Tuning a minibinder against a sigma-70 family factor

A helical surface that mixes greasy side chains with charged ones poses an awkward chemical problem: a binder has to bury the former without stranding the latter away from water or a countercharge. The target here was such a protein, a sigma-70 family RNA polymerase sigma factor from Acidimicrobiales, and the binder had 67 residues.

Target sequence: MPHTSASDRTPTVDVRQPHQAGAHAYHHDGPDRGQLWQTHARDLTQFASLLVGPHDAPDVVSIAFHRVMTVIDSGRAPTNIRGYLMRTVANVATDQRRSARRRQARDLHAVARAADRGESSGPERSALGVDLRRAVADLSVQQRAVIYFTYWEDLDSRQVADLLDIAPATVRRHLARARLHLRRELS

Starting binder: MRTRKDYFDEIAEELGLTADEEYKLILLYLVYVAYYYPYYYDGDDDDDDDWEELFELVMEVFERLRR

Nothing was measured at the bench; all structures and binding effects are computational predictions. In each round, a script mutated the best design so far, called the parent, and the variant was compared with it.

1. With D9E, the predicted association seemed to hold. The binder's Asp9, in helix 1, had formed a salt bridge with target Arg42 and a hydrogen bond to Gln46, while lying near the like-charged Asp43. The longer Glu only grazed Gln46. Losing attraction and repulsion together may have evened out, and Asp9 stayed.

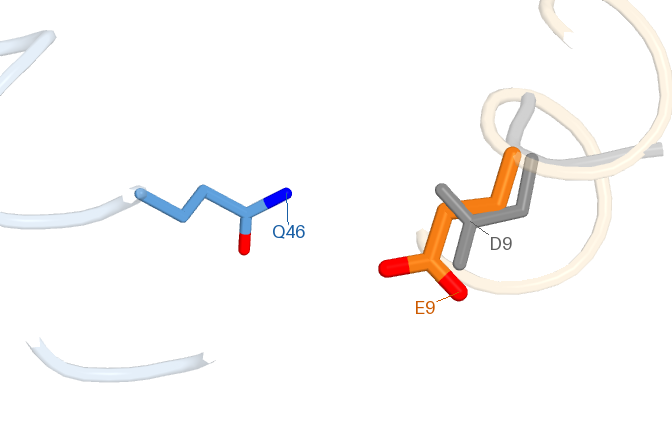
D9E near target Gln46, with the designs overlaid and, as in all close-ups, the old side chain gray, the new one orange and target residues blue. The close-ups each come from a single predicted structure, whose polar contacts are dashed; the text goes by what most predictions agree on, which may be fewer bonds.

2. Y37F seemed not to matter for predicted binding. In the loop after binder helix 2, Tyr37 had only brushed target Tyr151 and Arg179, and Phe did the same. The hydroxyl apparently contributed little, and the parent was kept.

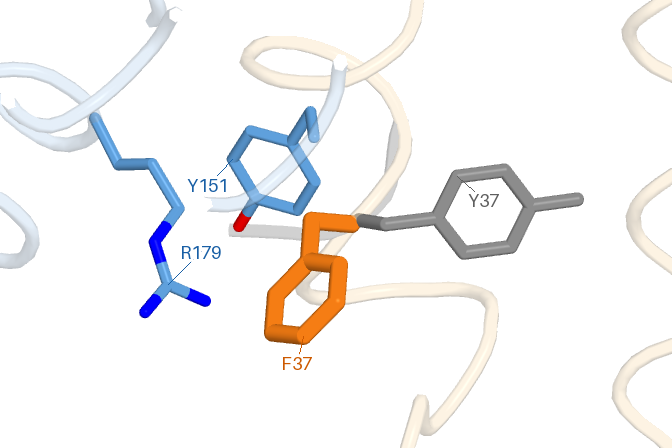
Y37F overlaid beside target Tyr151 and Arg179.

3. Against the parent, the I26L variant won on predicted affinity by a wide margin. Both isomers, in binder helix 2, lay against target Gln46 and Trp152. Elsewhere, binder Arg4 gained contact with Trp152 and Lys5 paired with target Glu153, while hydrogen bonds to Gln46 were lost. Binder Leu30 also reached Tyr151, but it had done so in both earlier rounds without benefit. Leucine branches farther from the backbone and suits helices better, so it may have seated the binder more comfortably. I26L was carried forward.

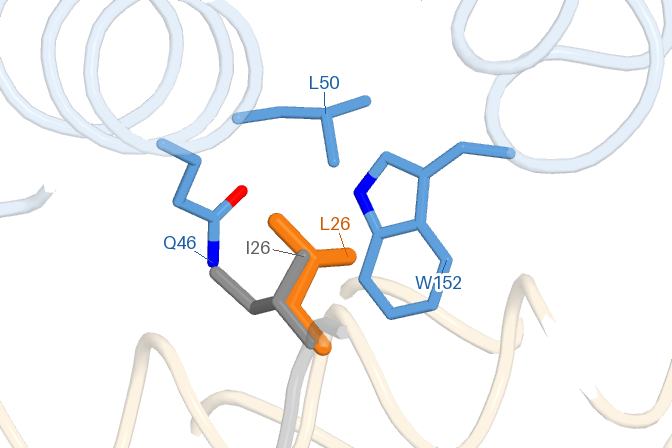
I26L overlaid among target Gln46, Leu50 and Trp152.

4. For F8S, the direction of predicted binding was steeply downward. Phe8, in binder helix 1, had rested on target Gln46 and Trp152; with Ser, the complex could not be modelled reliably. A small polar group presumably could not replace the ring's nonpolar cover over the tryptophan. Phe8 stayed.

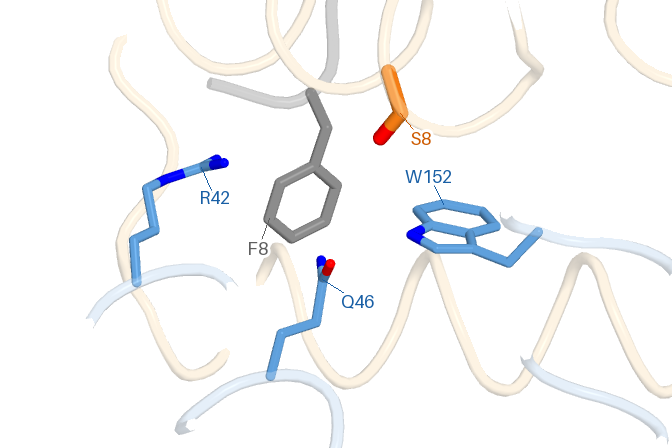
F8S with target Arg42, Gln46 and Trp152.

5. The bottom line on L26W+L27I was much poorer predicted binding. Binder Trp26 kept leucine's partners and also reached target Leu50 and Tyr148. Next door, Leu27 had nestled against target Leu132 and Val136, whereas Ile only skimmed Leu50 and Val136. The binder also lost its Glu22 salt bridge to Arg42 and its Leu30 contact with Tyr151. The bulky indole may have displaced helix 2, though either mutation could have been responsible. Both were dropped.

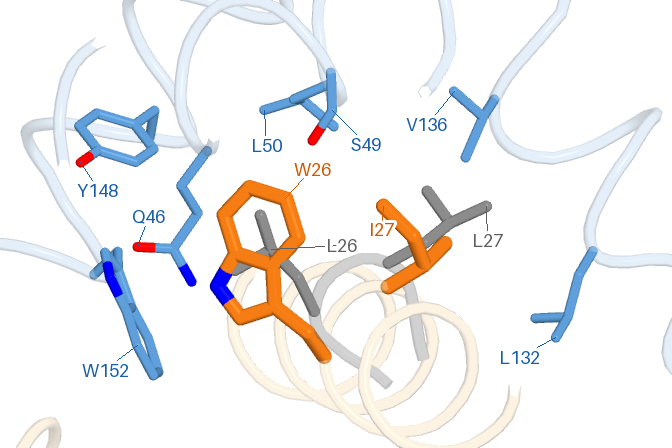
L26W+L27I amid target Gln46, Ser49, Leu50, Leu132, Val136, Tyr148 and Trp152.

6. Adding A34L was predicted to make binding tighter. Late in binder helix 2, Ala34 had hardly reached target Tyr151, Arg179 and Leu182. Leucine made proper contact with them and with Ile147, probably filling a hydrophobic hollow that a methyl group had left mostly empty. This variant became the parent.

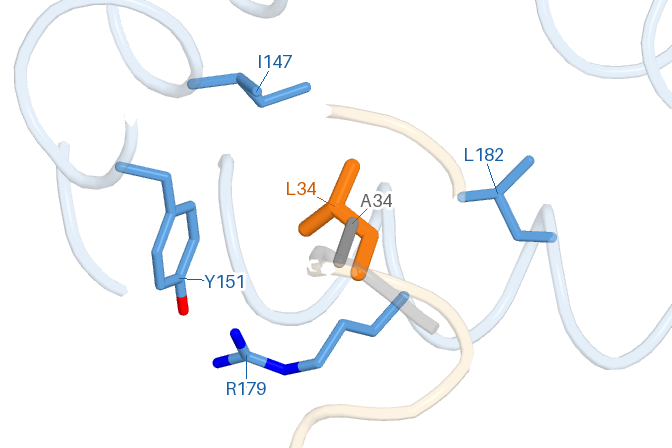
A34L among target Ile147, Tyr151, Arg179 and Leu182.

7. With F8E, the predicted association deteriorated sharply. Binder Phe8 had covered target Trp152, and the Glu variant gave no trustworthy placement. A carboxylate is costly to strip of water and was probably a poor substitute for the nonpolar ring. The mutation was discarded.

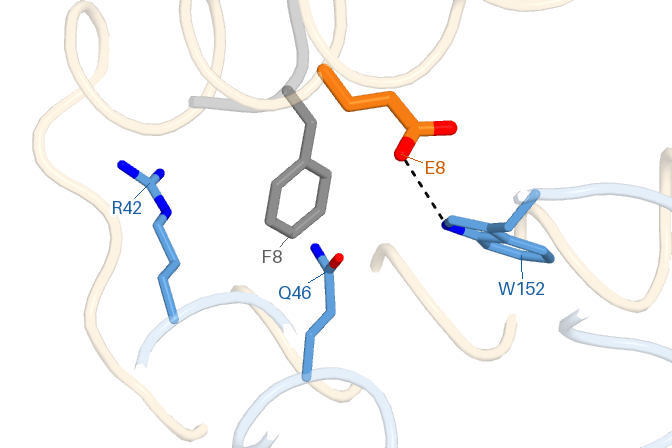
F8E with target Arg42, Gln46 and Trp152.

8. E22G+P38E seemed to hurt predicted binding badly. In binder helix 2, Glu22 had paired with target Arg42, while Gly made no lasting contact. In the loop, Glu38 formed a salt bridge with target Arg183, which Pro had only brushed. That trade of ion pairs also introduced a helix-weakening glycine and removed a stiffening proline, so extra flexibility may have contributed. The effects were not separated, and neither mutation was kept.

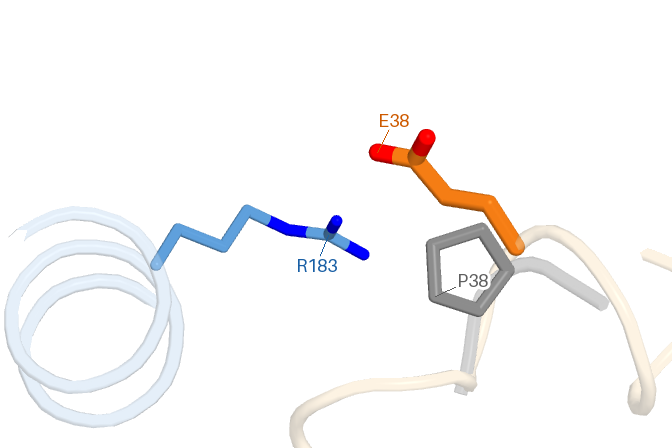
The P38E mutation beside target Arg183.

9. Compared with the parent, the K5L variant lost heavily on predicted affinity. Lys5, in binder helix 1, had bridged target Asp43 and Glu153 and leaned on Trp152, despite the nearby positive Arg82. With Leu, no dependable binding arrangement emerged. Leucine offered hydrocarbon but no charge, suggesting that this acidic spot needed the ammonium group. Lys5 remained.

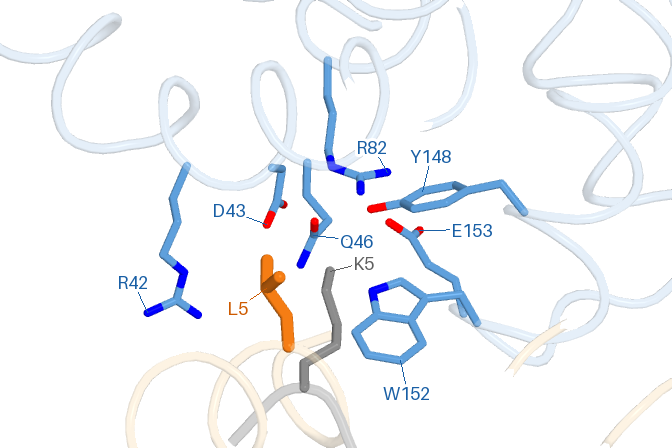
K5L with target Arg42, Asp43, Gln46, Arg82, Tyr148, Trp152 and Glu153.

10. For L26F, predicted binding headed far downward. Like Trp before it, binder Phe26 added target Leu50 and Tyr148 to leucine's contacts with Gln46 and Trp152. Again the Glu22 bridge to Arg42 and the Leu30 contact with Tyr151 vanished, and binder Tyr23 left Leu50. With no second mutation to blame, this suggested that a ring here gained local contacts by unsettling its neighbours. Leu26 stayed.

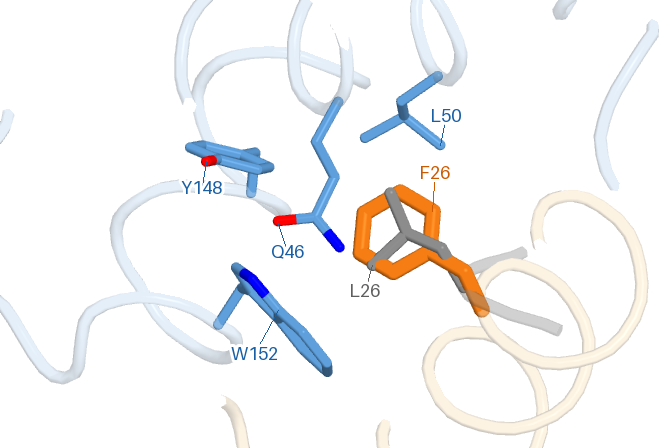
L26F among target Gln46, Leu50, Tyr148 and Trp152.

11. F8Y came down to far poorer predicted binding. Binder Phe8 had sat against target Trp152, yet adding just a hydroxyl left the complex without a credible model. Aromatic character alone was evidently insufficient; the site may have lacked room or a partner for a polar tip. The parent was retained.

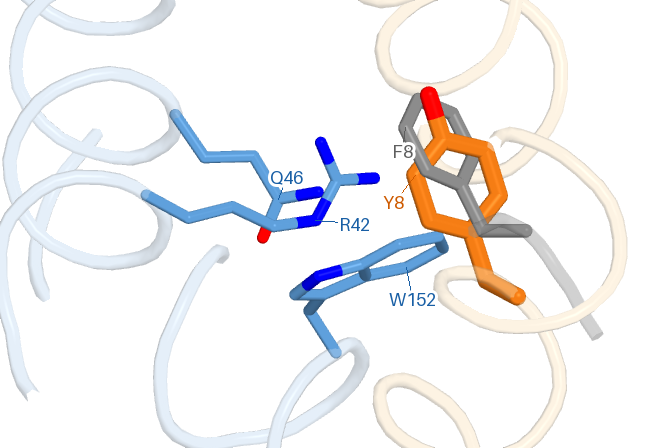
F8Y with target Arg42, Gln46 and Trp152.

12. Introducing K24M+Y35V was expected to tighten binding. Binder Lys24, in helix 2, had made no persistent contact, whereas Met settled among target Pro123, Glu124, Gly129, Leu132 and Arg133. Its uncharged, flexible chain plausibly suited a partly nonpolar niche bordered by arginine. At the end of that helix, Tyr35 had touched target Leu186; Val instead met Leu182 and Arg183, with a backbone hydrogen bond to the latter. Binder Asp20 came close to the like-charged Glu124, a possible cost. Neither mutation was tested alone, and both were carried forward.

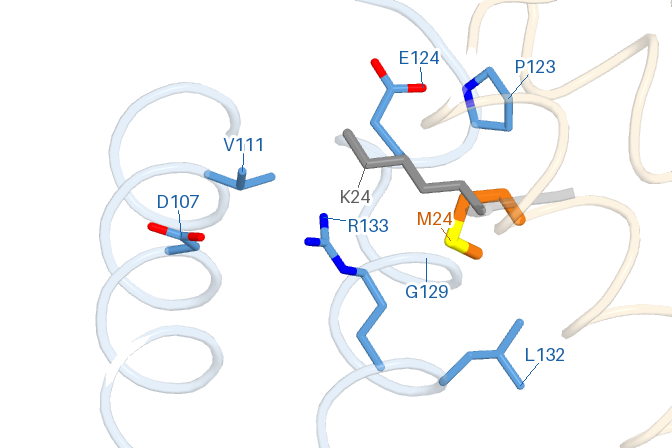
The K24M mutation with target Asp107, Val111, Pro123, Glu124, Gly129, Leu132 and Arg133.

13. With R4N+L34A, the modelled association deteriorated. In binder helix 1, Asn4 kept arginine's hydrogen bond to the target Tyr151 backbone, but lost the Trp152 contact and exchanged the Asp154 salt bridge for hydrogen bonds. Binder Ala34 retained Tyr151 and a backbone hydrogen bond to Arg179, while giving up Ile147, Ala178 and Leu182. The Lys5 bridge to target Glu153 also disappeared. The decline agreed with round 6, although Asn4's share remained unknown. Both mutations were dropped.

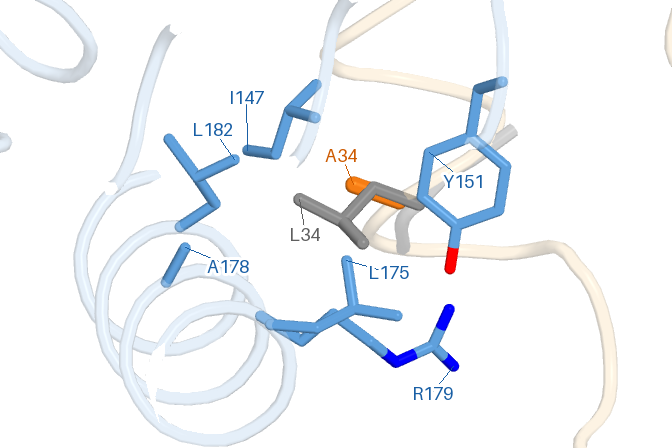
The L34A mutation with target Ile147, Tyr151, Leu175, Ala178, Arg179 and Leu182.

14. F8V+F55K appeared to hurt predicted binding severely. Binder Phe8 and Phe55, the latter in helix 3, had both rested on target Trp152. Val8 still touched it, but Lys55 found no stable partner. Binder Arg4 lost its hold on Tyr151 and Trp152, and Lys5 lost its bridge to Glu153. Thinning the cover around the tryptophan probably loosened this whole region, though the blame could not be divided. The parent stood.

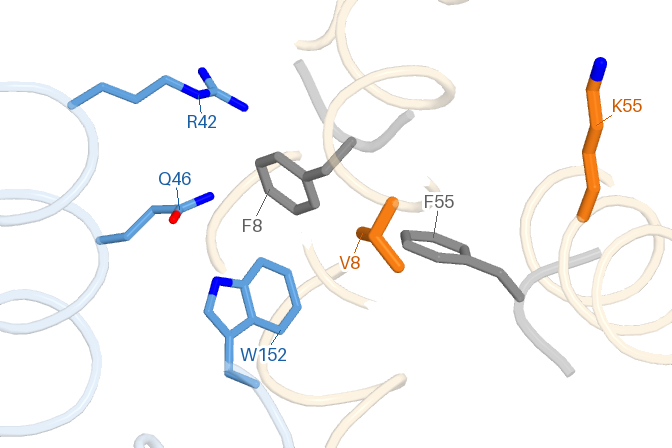
F8V+F55K with target Arg42, Gln46 and Trp152.

15. Against the parent, the L65I variant roughly tied on predicted affinity. Near the end of binder helix 3, Leu65 had contacted target Pro123 and Leu128, while Ile kept only Leu128. Binder Glu21 lost Pro123 too, but Asp20 drew away from the repelling Glu124. This edge seemed tolerant of small shifts, and Leu65 was kept.

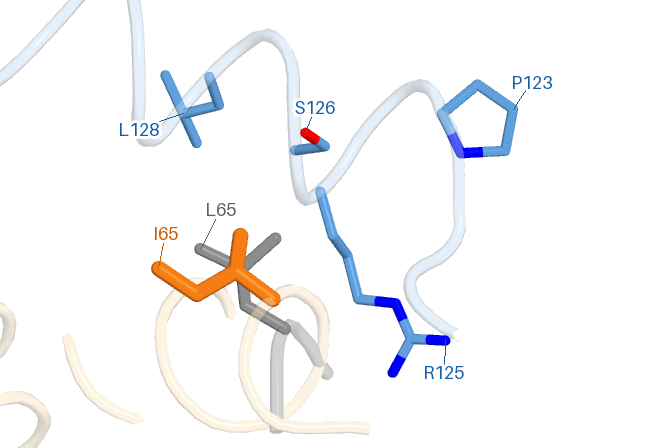
L65I with target Pro123, Arg125, Ser126 and Leu128.

The best design overall came from round 12. It carried K24M+I26L+A34L+Y35V and was predicted to bind far better than the start, with a confidently modelled interface.

Final binder: MRTRKDYFDEIAEELGLTADEEYMLLLLYLVYVLVYYPYYYDGDDDDDDDWEELFELVMEVFERLRR

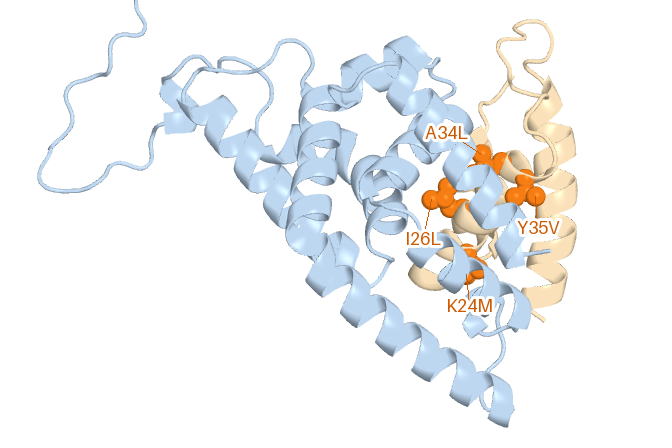
The final complex, with the target pale blue, the binder pale orange and side chains that differ from the start as orange spheres.

Taken together, the predictions favored close nonpolar cover of target Trp152, supplied by binder Phe8, Leu26, Tyr29, Leu30 and Phe55. Shape mattered: position 8 did best with Phe and poorly with Ser, Glu or Tyr, while position 26 preferred Leu to Ile or an aromatic ring. Farther along helix 2, they favored Leu34 in the hollow by target Ile147 and Leu182, and Met24 together with Val35.

Around that core, the favored design kept a positive Lys5 facing target Asp43 and Glu153. It also retained Arg4 by Asp154 and Glu22 by Arg42, though those were only changed in paired mutations. Conservative swaps at binder positions 9, 37 and 65 made little difference. The predictions argued against neutralizing Lys5, stripping the rings from around Trp152, or enlarging residue 26 merely to touch more of the target.